Biochemist: Which surface of the target, a peptidase inhibitor I78 family protein from Pseudomonadaceae, does this nanobody cover?

The target sequence is: MHVSAKHLWAILAVSSLGACSSPPPATHSPSLQGCNAEAVHSMIGKTATPALLEKARELAGAQRARVLRPNDVVTLEYDSQRLNLHTDEELTIERIHCG

The starting nanobody is: QVQLQESGGGLVQPGGSLRLSCAASGFTFSSYNMYWVRQAPEKGLEWVSVITGKKGNTYYADSVKGRFTVSRDNAKNTLYLQMNSLKPEDAAQYYCAKGFFFESDDENAVRGQGTQVTVSS

Backbone model:
């Protein structure tokens, strides 16, 4: 049953392509809830114009977005699909969260 | 009871200028950021400019930056938009607004009836 045919294969050692591994790891996952405030954290300190609000909504993957100033009356309703940009009175973004 | 009334629209030729006014009443005008928005036929609302209430800082959409200037006179409860170097694509109904609700959930947004700007050669 056993015919020992041995063929010595010269395997070219293609070792170690020292490529830097990797792409940056995805430091955040897409939000399963449809709103990812981490994706727009870099917007803190920017001015919440309507154009920036829409960009923030898109980048966060949210269905809705709003600007909240210090004196705005807000509902306490939680909405997992809504991005909130909390600003000072001059529209400078101070805090970002989904809800 | 909040009321906003726009005026100063009209017909101008390309390269011309117009100055829009918005008379405000029924709220503490100086405490609010005020917006200009516009709507062309069969298009949605487009944000044009904002001026903040406390410091009077101004911000503009890219399409109008360098051509339009927003200002306010808190003693007269009046918002202004100076429009220079007008283009055919600036033709629209112009509204002033307390708050902004374009594509966003802004529960406090109120706007006036608007004033028509037409640009034709």
């Amino acid at each position: 049953m056993h015919v020992s045919a041995k063929h010595l294969w010269a395997i070219l050692a293609v070792s170690s392509l020292g490529a830097c591994s990797s792409p940056p790891p995805a430091t955040h996952s897409p939000s399963l809830q449809g709103c990812n405030a981490e994706a727009v954290h870099s917007m803190i300190g920017k001015t919440a114009t309507p154009a920036l609000l829409e960009k923030a909504r898109e980048l966060a993957g949210a269905q809705r977005a709003r600007v909240l100033r210090p004196n705005d009356v807000v509902t306490l309703e939680y909405d997992s699909q809504r991005l909130n940009l909390h600003t000072d009175e001059e529209l400078t973004i101070e805090r970002i969260h989904c809800g | 009871q909040v009321q906003l009334q726009e005026s100063g629209g009209g017909l101008v030729q390309p390269g011309g200028s117009l100055r829009l006014s918005c008379a405000a009443s029924g709220f503490t005008f100086s405490s609010y950021n005020m917006y200009w928005v516009r709507q062309a036929p069969e298009k949605g609302l487009e944000w044009v400019s904002v001026i903040t209430g406390k410091k009077g800082n101004t911000y503009y959409a890219d399409s109008v930056k360098g051509r339009f200037t927003v200002s306010r006179d808190n003693a007269k409860n009046t918002l202004y938009l100076q429009m220079n170097s007008l283009k055919p694509e600036d033709a629209a109904q112009y509204y002033c607004a307390k708050g902004f609700f374009f594509e966003s959930d802004d529960e406090n947004a109120v706007r006036g009836q608007g004033t028509q700007v037409t640009v034709s050669s």

Structural biologist: It covers part of a helix and the neighboring loops and strands, a mix of nonpolar and charged residues. The structures and outcomes here are computed predictions, plausible but unconfirmed by measurement. Numbering is sequential along each chain, with no antibody scheme.

Biochemist: With the start as our baseline, what does S31K/Y32N do in CDR1?

Structural biologist: Neither original residue has a steady contact with the target. The variant ranks higher and becomes the baseline. The nanobody shifts, and both new residues graze target R69, too lightly to explain the gain.

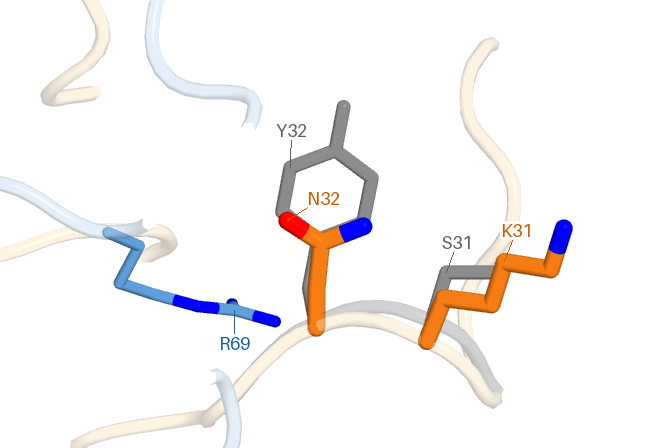
S31K/Y32N beside target R69, with old side chains in gray, new ones in orange and target residues in blue. The close-ups each come from a single predicted structure, whose polar contacts are dashed; the text follows the consensus of the predictions, so the two can differ.

Biochemist: What about T52Y/S104D?

Structural biologist: In CDR2, T52 rests against target E90 and hydrogen-bonds to it, while S104 in CDR3 brushes target R64. This is a far poorer predicted binder, so the baseline stays. No reliable pose emerges. Tyrosine may be too large for threonine's place, though either swap could be responsible.

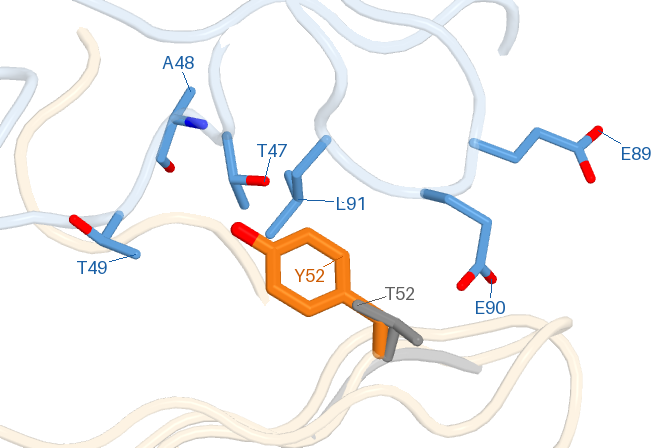
T52Y, with the variant laid onto the earlier pose, near target T49, E89, E90 and L91.

Biochemist: How does N57Y/E103V fare?

Structural biologist: N57 just reaches target E90, and E103 lies against target R66. The pair is expected to hurt. Y57 remains a marginal contact, V103 meets target L53, and binder E107 picks up target V74 and T75. These contacts don't account for the drop.

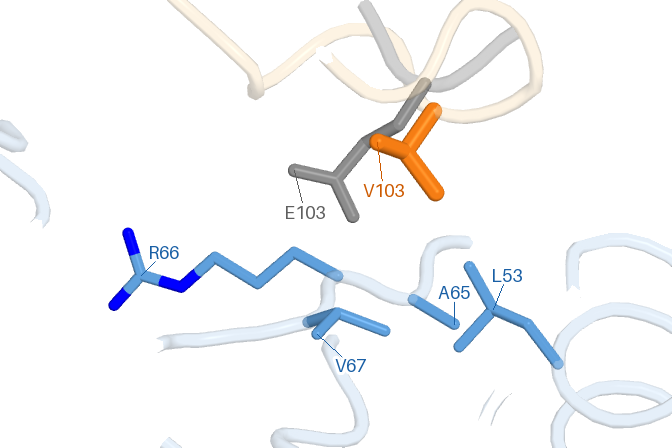
E103V with target L53, A65, R66 and V67.

Biochemist: And N33D/Y59F?

Structural biologist: N33 hydrogen-bonds to the backbone of target E89 and touches target L91. Y59 covers target T47 and T49, hydrogen-bonding to the former. The variant ranks lower. D33 trades the old contacts for a salt bridge with target R69, while F59 keeps the packing but lacks the bonding hydroxyl. The bridge apparently fails to repay those losses.

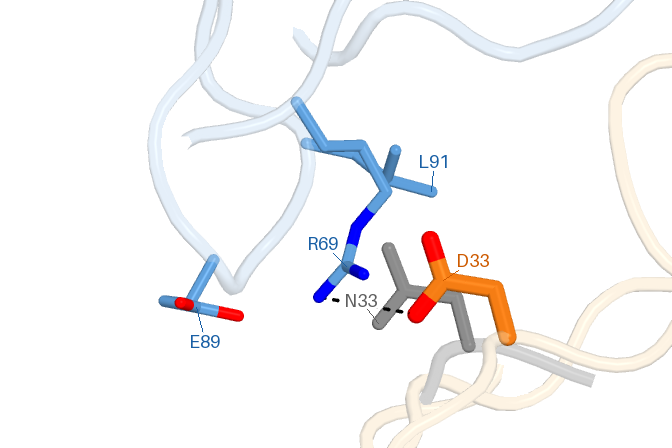
N33D with target R69, E89 and L91.

Biochemist: What happens with V50T/Y59L?

Structural biologist: V50 skims target T49 and L91, and Y59 has its bond to target T47. The change is computed to be unfavorable. L59 still meets the target's threonines but cannot make that bond, and binder Y35 and W47 lose contact with target P50 and A51, respectively. The fit against the helix probably loosens.

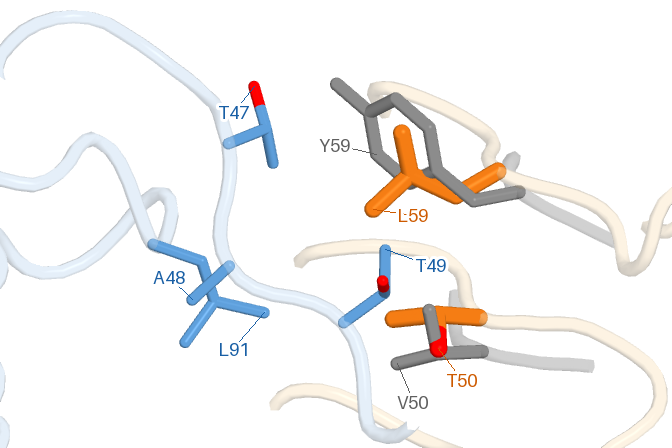
V50T/Y59L with target T47, A48, T49 and L91.

Biochemist: What does N33V/F100M do?

Structural biologist: N33 contacts target E89 and L91, while F100 in CDR3 sits on target P50 and L53 in the helix. This is a better predicted binder, and both swaps carry forward. V33 gives up the hydrogen bond but stays on target L91, and M100 touches target T49, P50 and V67. Flexible methionine may fit between helix and strand more easily than a ring, though neither swap can claim the credit alone.

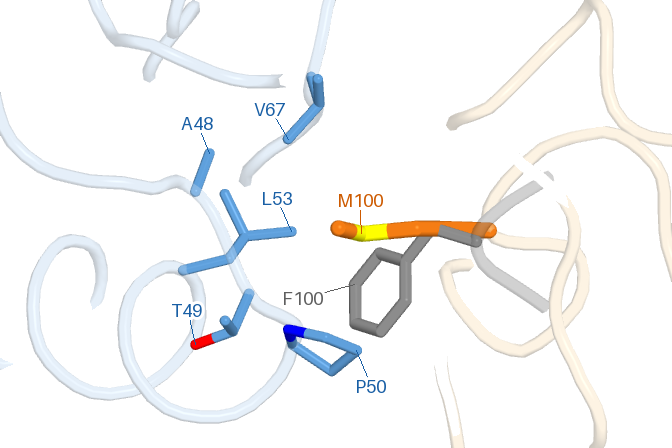
F100M with target T49, P50, L53 and V67.

Biochemist: How about N57H/D105Y?

Structural biologist: N57 grazes target E90. D105 lies against target R64, R66 and R82, though also near the like charge of target D79. The pair is predicted to be damaging. H57 has no lasting contact, and Y105 only brushes target A65 and R66. An acid plausibly suits those arginines better.

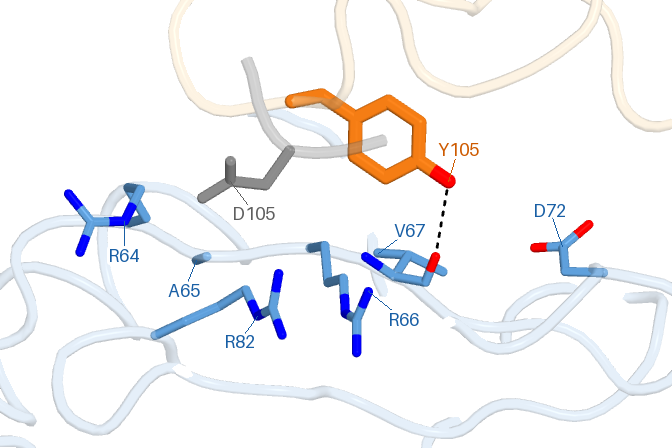
D105Y with target R64, A65, R66 and R82.

Biochemist: And V33P/F102S?

Structural biologist: V33 leans on target L91, and F102 on target P50. The variant is predicted to be advantageous and becomes the baseline. P33 touches both target R69 and L91, S102 stays against target P50, and binder N32 and the K31 backbone now hydrogen-bond to target R69. Proline may hold CDR1 in a suitable shape, although the serine could contribute too.

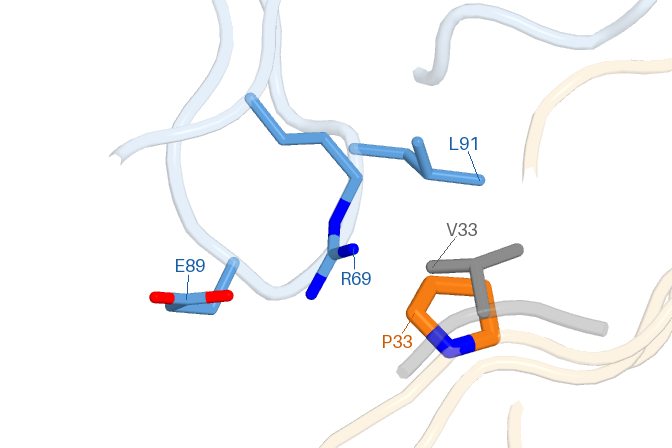
V33P with target R69, E89 and L91.

Biochemist: What comes of F101W/N108G?

Structural biologist: F101 lightly touches target P50. N108 rests on target D72 and hydrogen-bonds to the backbone of target V73. This variant ranks lower. The pose moves, and neither new residue holds a contact. Losing the asparagine's amide may release this end of CDR3.

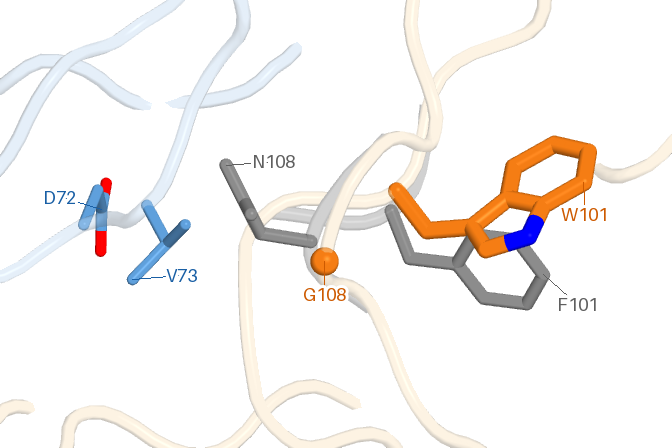
F101W/N108G with target D72 and V73.

Biochemist: Where does Y59L/M100V land?

Structural biologist: Y59 lies over target T47 and T49, and M100 now spans target P50, L53 and V67. The variant ranks far lower. Its placement is too uncertain to read contacts from. Leucine lacks the hydroxyl and valine lacks methionine's reach, so neighboring supports may fail together.

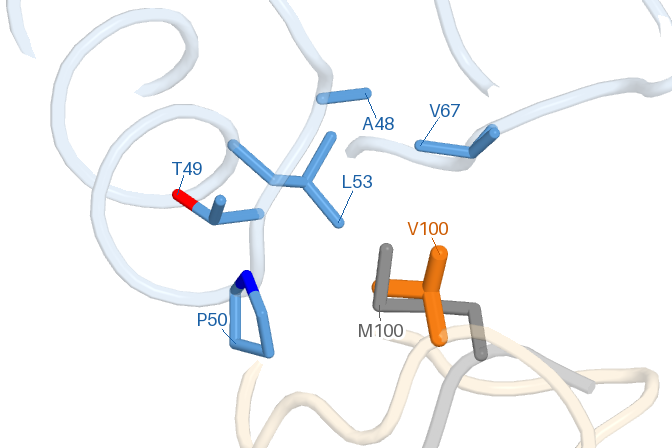
M100V with target P50, L53 and V67.

Biochemist: What about M100Y/N108L?

Structural biologist: M100 occupies that same nonpolar patch, and N108 holds target D72 and V73. The result is a poorer predicted binder. Y100 keeps methionine's partners, but L108 loses contact, and binder S104 and D105 lose hydrogen bonds to target E54 and V67, respectively. The cost may lie in these polar attachments.

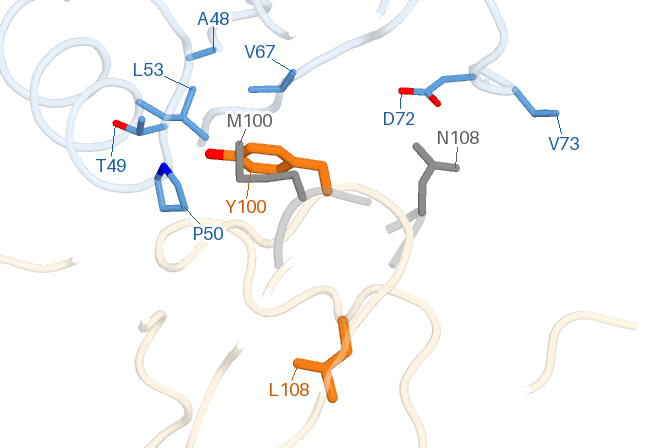
M100Y/N108L with target P50, L53, V67, D72 and V73.

Biochemist: And V50Y/S104G?

Structural biologist: V50 only skims target T49 and L91, while S104 hydrogen-bonds to target E54. Together the swaps are computed to be strongly unfavorable. Y50 presses on target P50 and L91, G104 loses the bond, and the nanobody shifts, separating its P33 from target L91 and breaking its N32 bond to target R69. The larger ring may wedge CDR1 out of position.

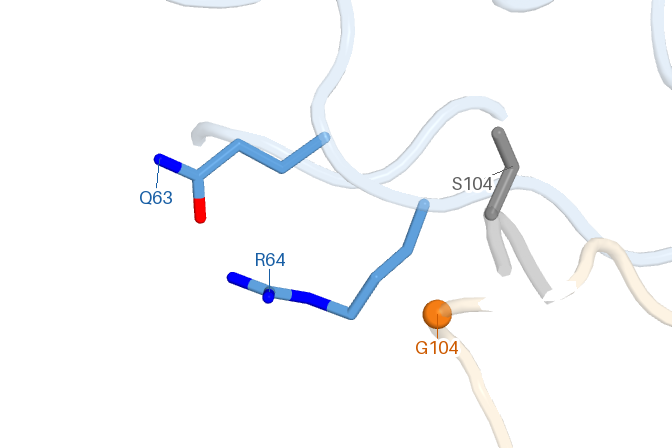
S104G near target Q63 and R64, with the old binder laid onto the new pose.

Biochemist: How does K54S/N108M compare?

Structural biologist: K54 lies along target E90 and bonds to it through its own backbone, and N108 bonds to target V73. This pair is expected to hurt. S54 keeps the backbone bond without the packing, M108 finds no steady partner, and binder G53 loses its bond to target E90. Both sites probably loosen.

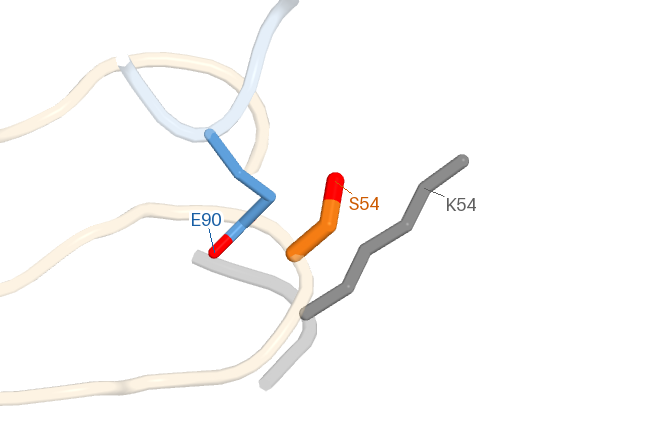
K54S beside target E90.

Biochemist: What does S102D/S104E do?

Structural biologist: S102 touches target P50, and S104 bonds to target E54. The swaps are predicted to be tolerated, ranking about level with the baseline, which stays. E104 forms a salt bridge with target R82, D102 grazes the target strand around R66, and binder D105 loses its hold on that strand. Gains and losses seem to cancel.

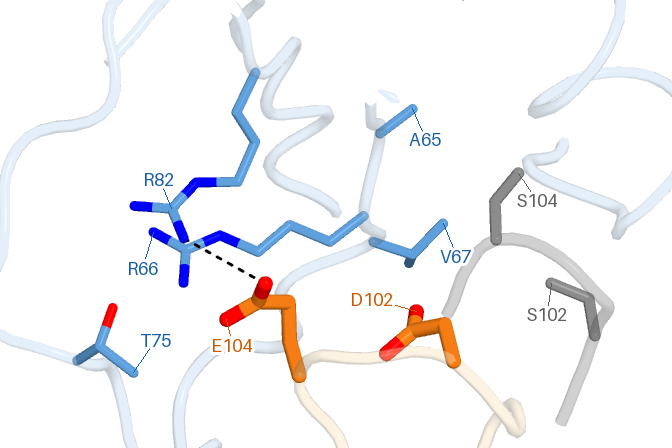
S102D/S104E near target A65, R66, V67 and R82, with the old binder laid onto the new pose.

Biochemist: And G53R/D105N?

Structural biologist: The G53 backbone bonds to target E90, while D105 lies against target R66 and bonds to the backbone of target V67. The variant ranks lower. In a shifted pose, R53 keeps its bond and reaches target E89, but binder K55 loses its bond to target E90, and N105 only skims the strand. Added bulk in CDR2 or lost charge in CDR3 could explain it.

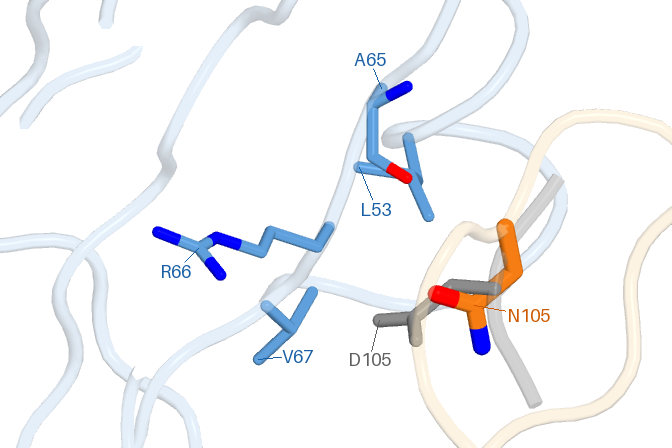
D105N with target L53, A65, R66 and V67.

Biochemist: What about K54G/M100Y?

Structural biologist: K54 flanks target E90, and M100 covers target P50, L53 and V67. This is a much poorer predicted binder. Y100 actually adds hydrogen bonds to the backbone of target A48 and T49, but G54 loses lysine's packing, and binder K31 and G53 lose their bonds to target R69 and E90, respectively. Another glycine may leave CDR2 too flexible, though the tyrosine may share the blame.

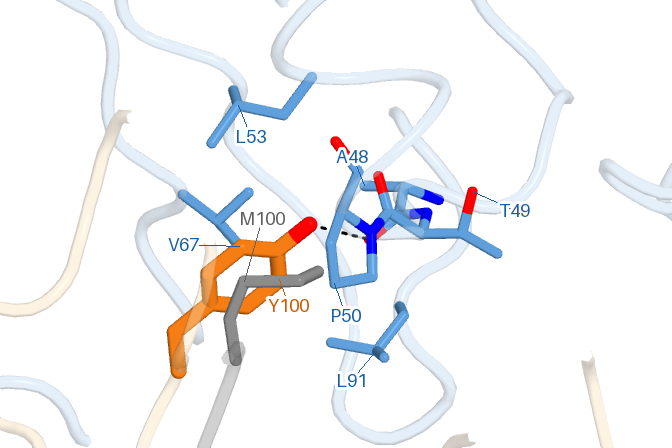
M100Y with target A48, T49, P50, L53 and V67.

Biochemist: How does G53N/K55I fare?

Structural biologist: Both original residues bond to target E90 through their backbones. The change is computed to be unfavorable. N53 keeps that bond and adds others to target E89 and E90, but I55 loses contact. Branched isoleucine may fit poorly in the turn around the glutamate.

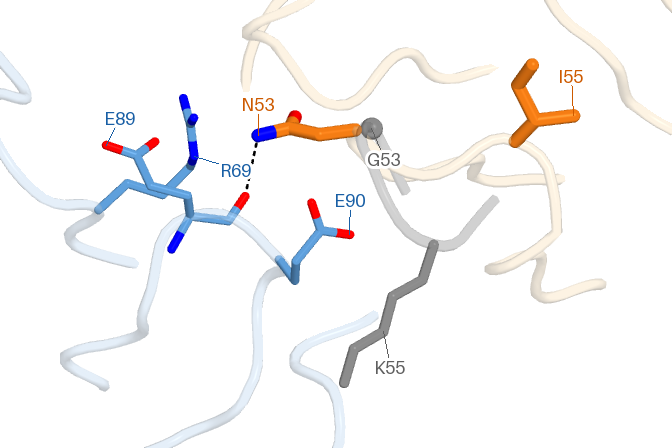
G53N/K55I with target R69, E89 and E90.

Biochemist: And M100W/S104L?

Structural biologist: M100 links the target's helix and strand, and S104 bonds to target E54. These swaps are predicted to be damaging. W100 retains only target P50, and L104 merely brushes target Q63. Tryptophan may be too bulky to settle where methionine does.

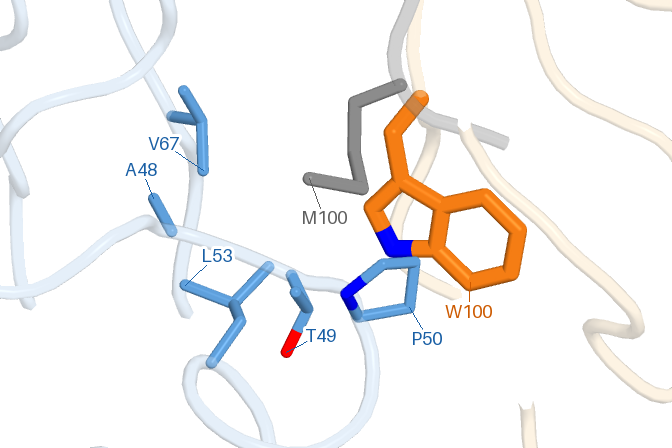
M100W with target P50, L53 and V67.

Biochemist: What happens with Y35D/G53Y?

Structural biologist: Y35 rests on target P50, and the G53 backbone bonds to target E90. The variant ranks far lower. D35 has no steady contact, Y53 trades the bond for contact with target E89, and the shifted CDR1 loses its bonds to target R69. Putting a charge beside a nonpolar surface and crowding the CDR2 turn are both plausible causes.

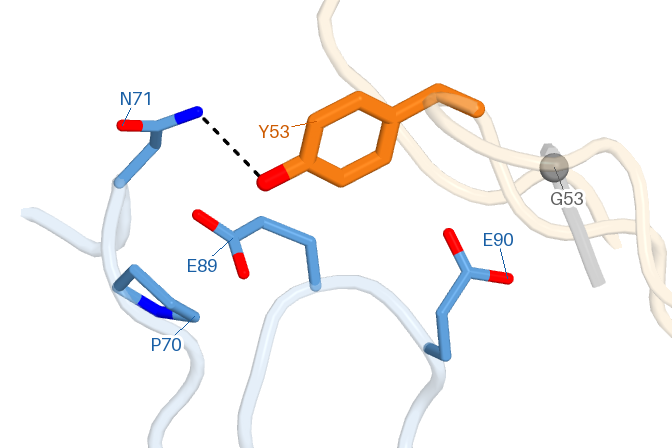
G53Y with target P70, N71, E89 and E90.

Biochemist: Which design ranks highest overall?

Structural biologist: The one carrying S31K/Y32N/N33P/F100M/F102S. It is a far better predicted binder than the start, and its interface is modelled with confidence.

Its sequence is: QVQLQESGGGLVQPGGSLRLSCAASGFTFSKNPMYWVRQAPEKGLEWVSVITGKKGNTYYADSVKGRFTVSRDNAKNTLYLQMNSLKPEDAAQYYCAKGMFSESDDENAVRGQGTQVTVSS

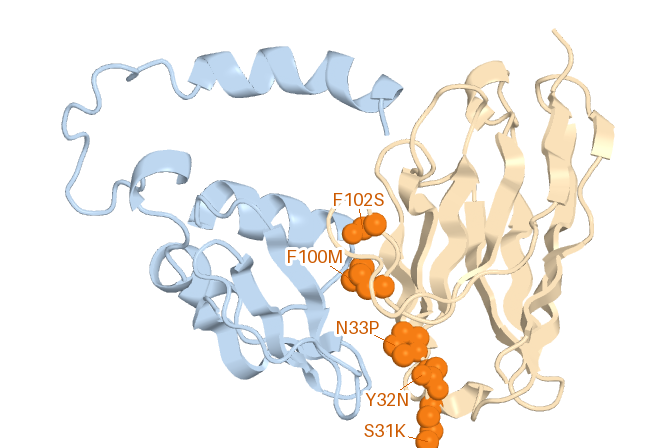
The whole final complex, with the target in pale blue, the binder in pale orange and side chains that differ from the start as orange spheres.

Biochemist: So what does this target want from a binder?

Structural biologist: The swaps come in pairs, so preferences at single positions are inferences. Around the target's helix, the predictions favor nonpolar packing: binder Y35 and W47 against target P50, a flexible methionine at binder position 100 reaching target L53 and V67, and binder Y59 with its hydroxyl available to target T47.

In CDR1 they favor proline at 33 against target R69 and L91, with K31 and N32 bonding to that arginine. In CDR2 they favor the existing turn, where small T52 and the backbones of G53, K54 and K55 hydrogen-bond to target E90. In CDR3 they favor aspartate at 105 near target R66, which also forms a salt bridge with binder E107, and asparagine at 108 for the backbone of target V73. Binder positions 102 and 104 accept either serines or acids as a pair.

They disfavor variants with bulk at binder positions 50, 52 or 53, valine or large rings at 100, an acid at 35, a shortened side chain at 54, or no amide at 108. Extra contacts at one residue tend not to pay when the surrounding loops lose theirs.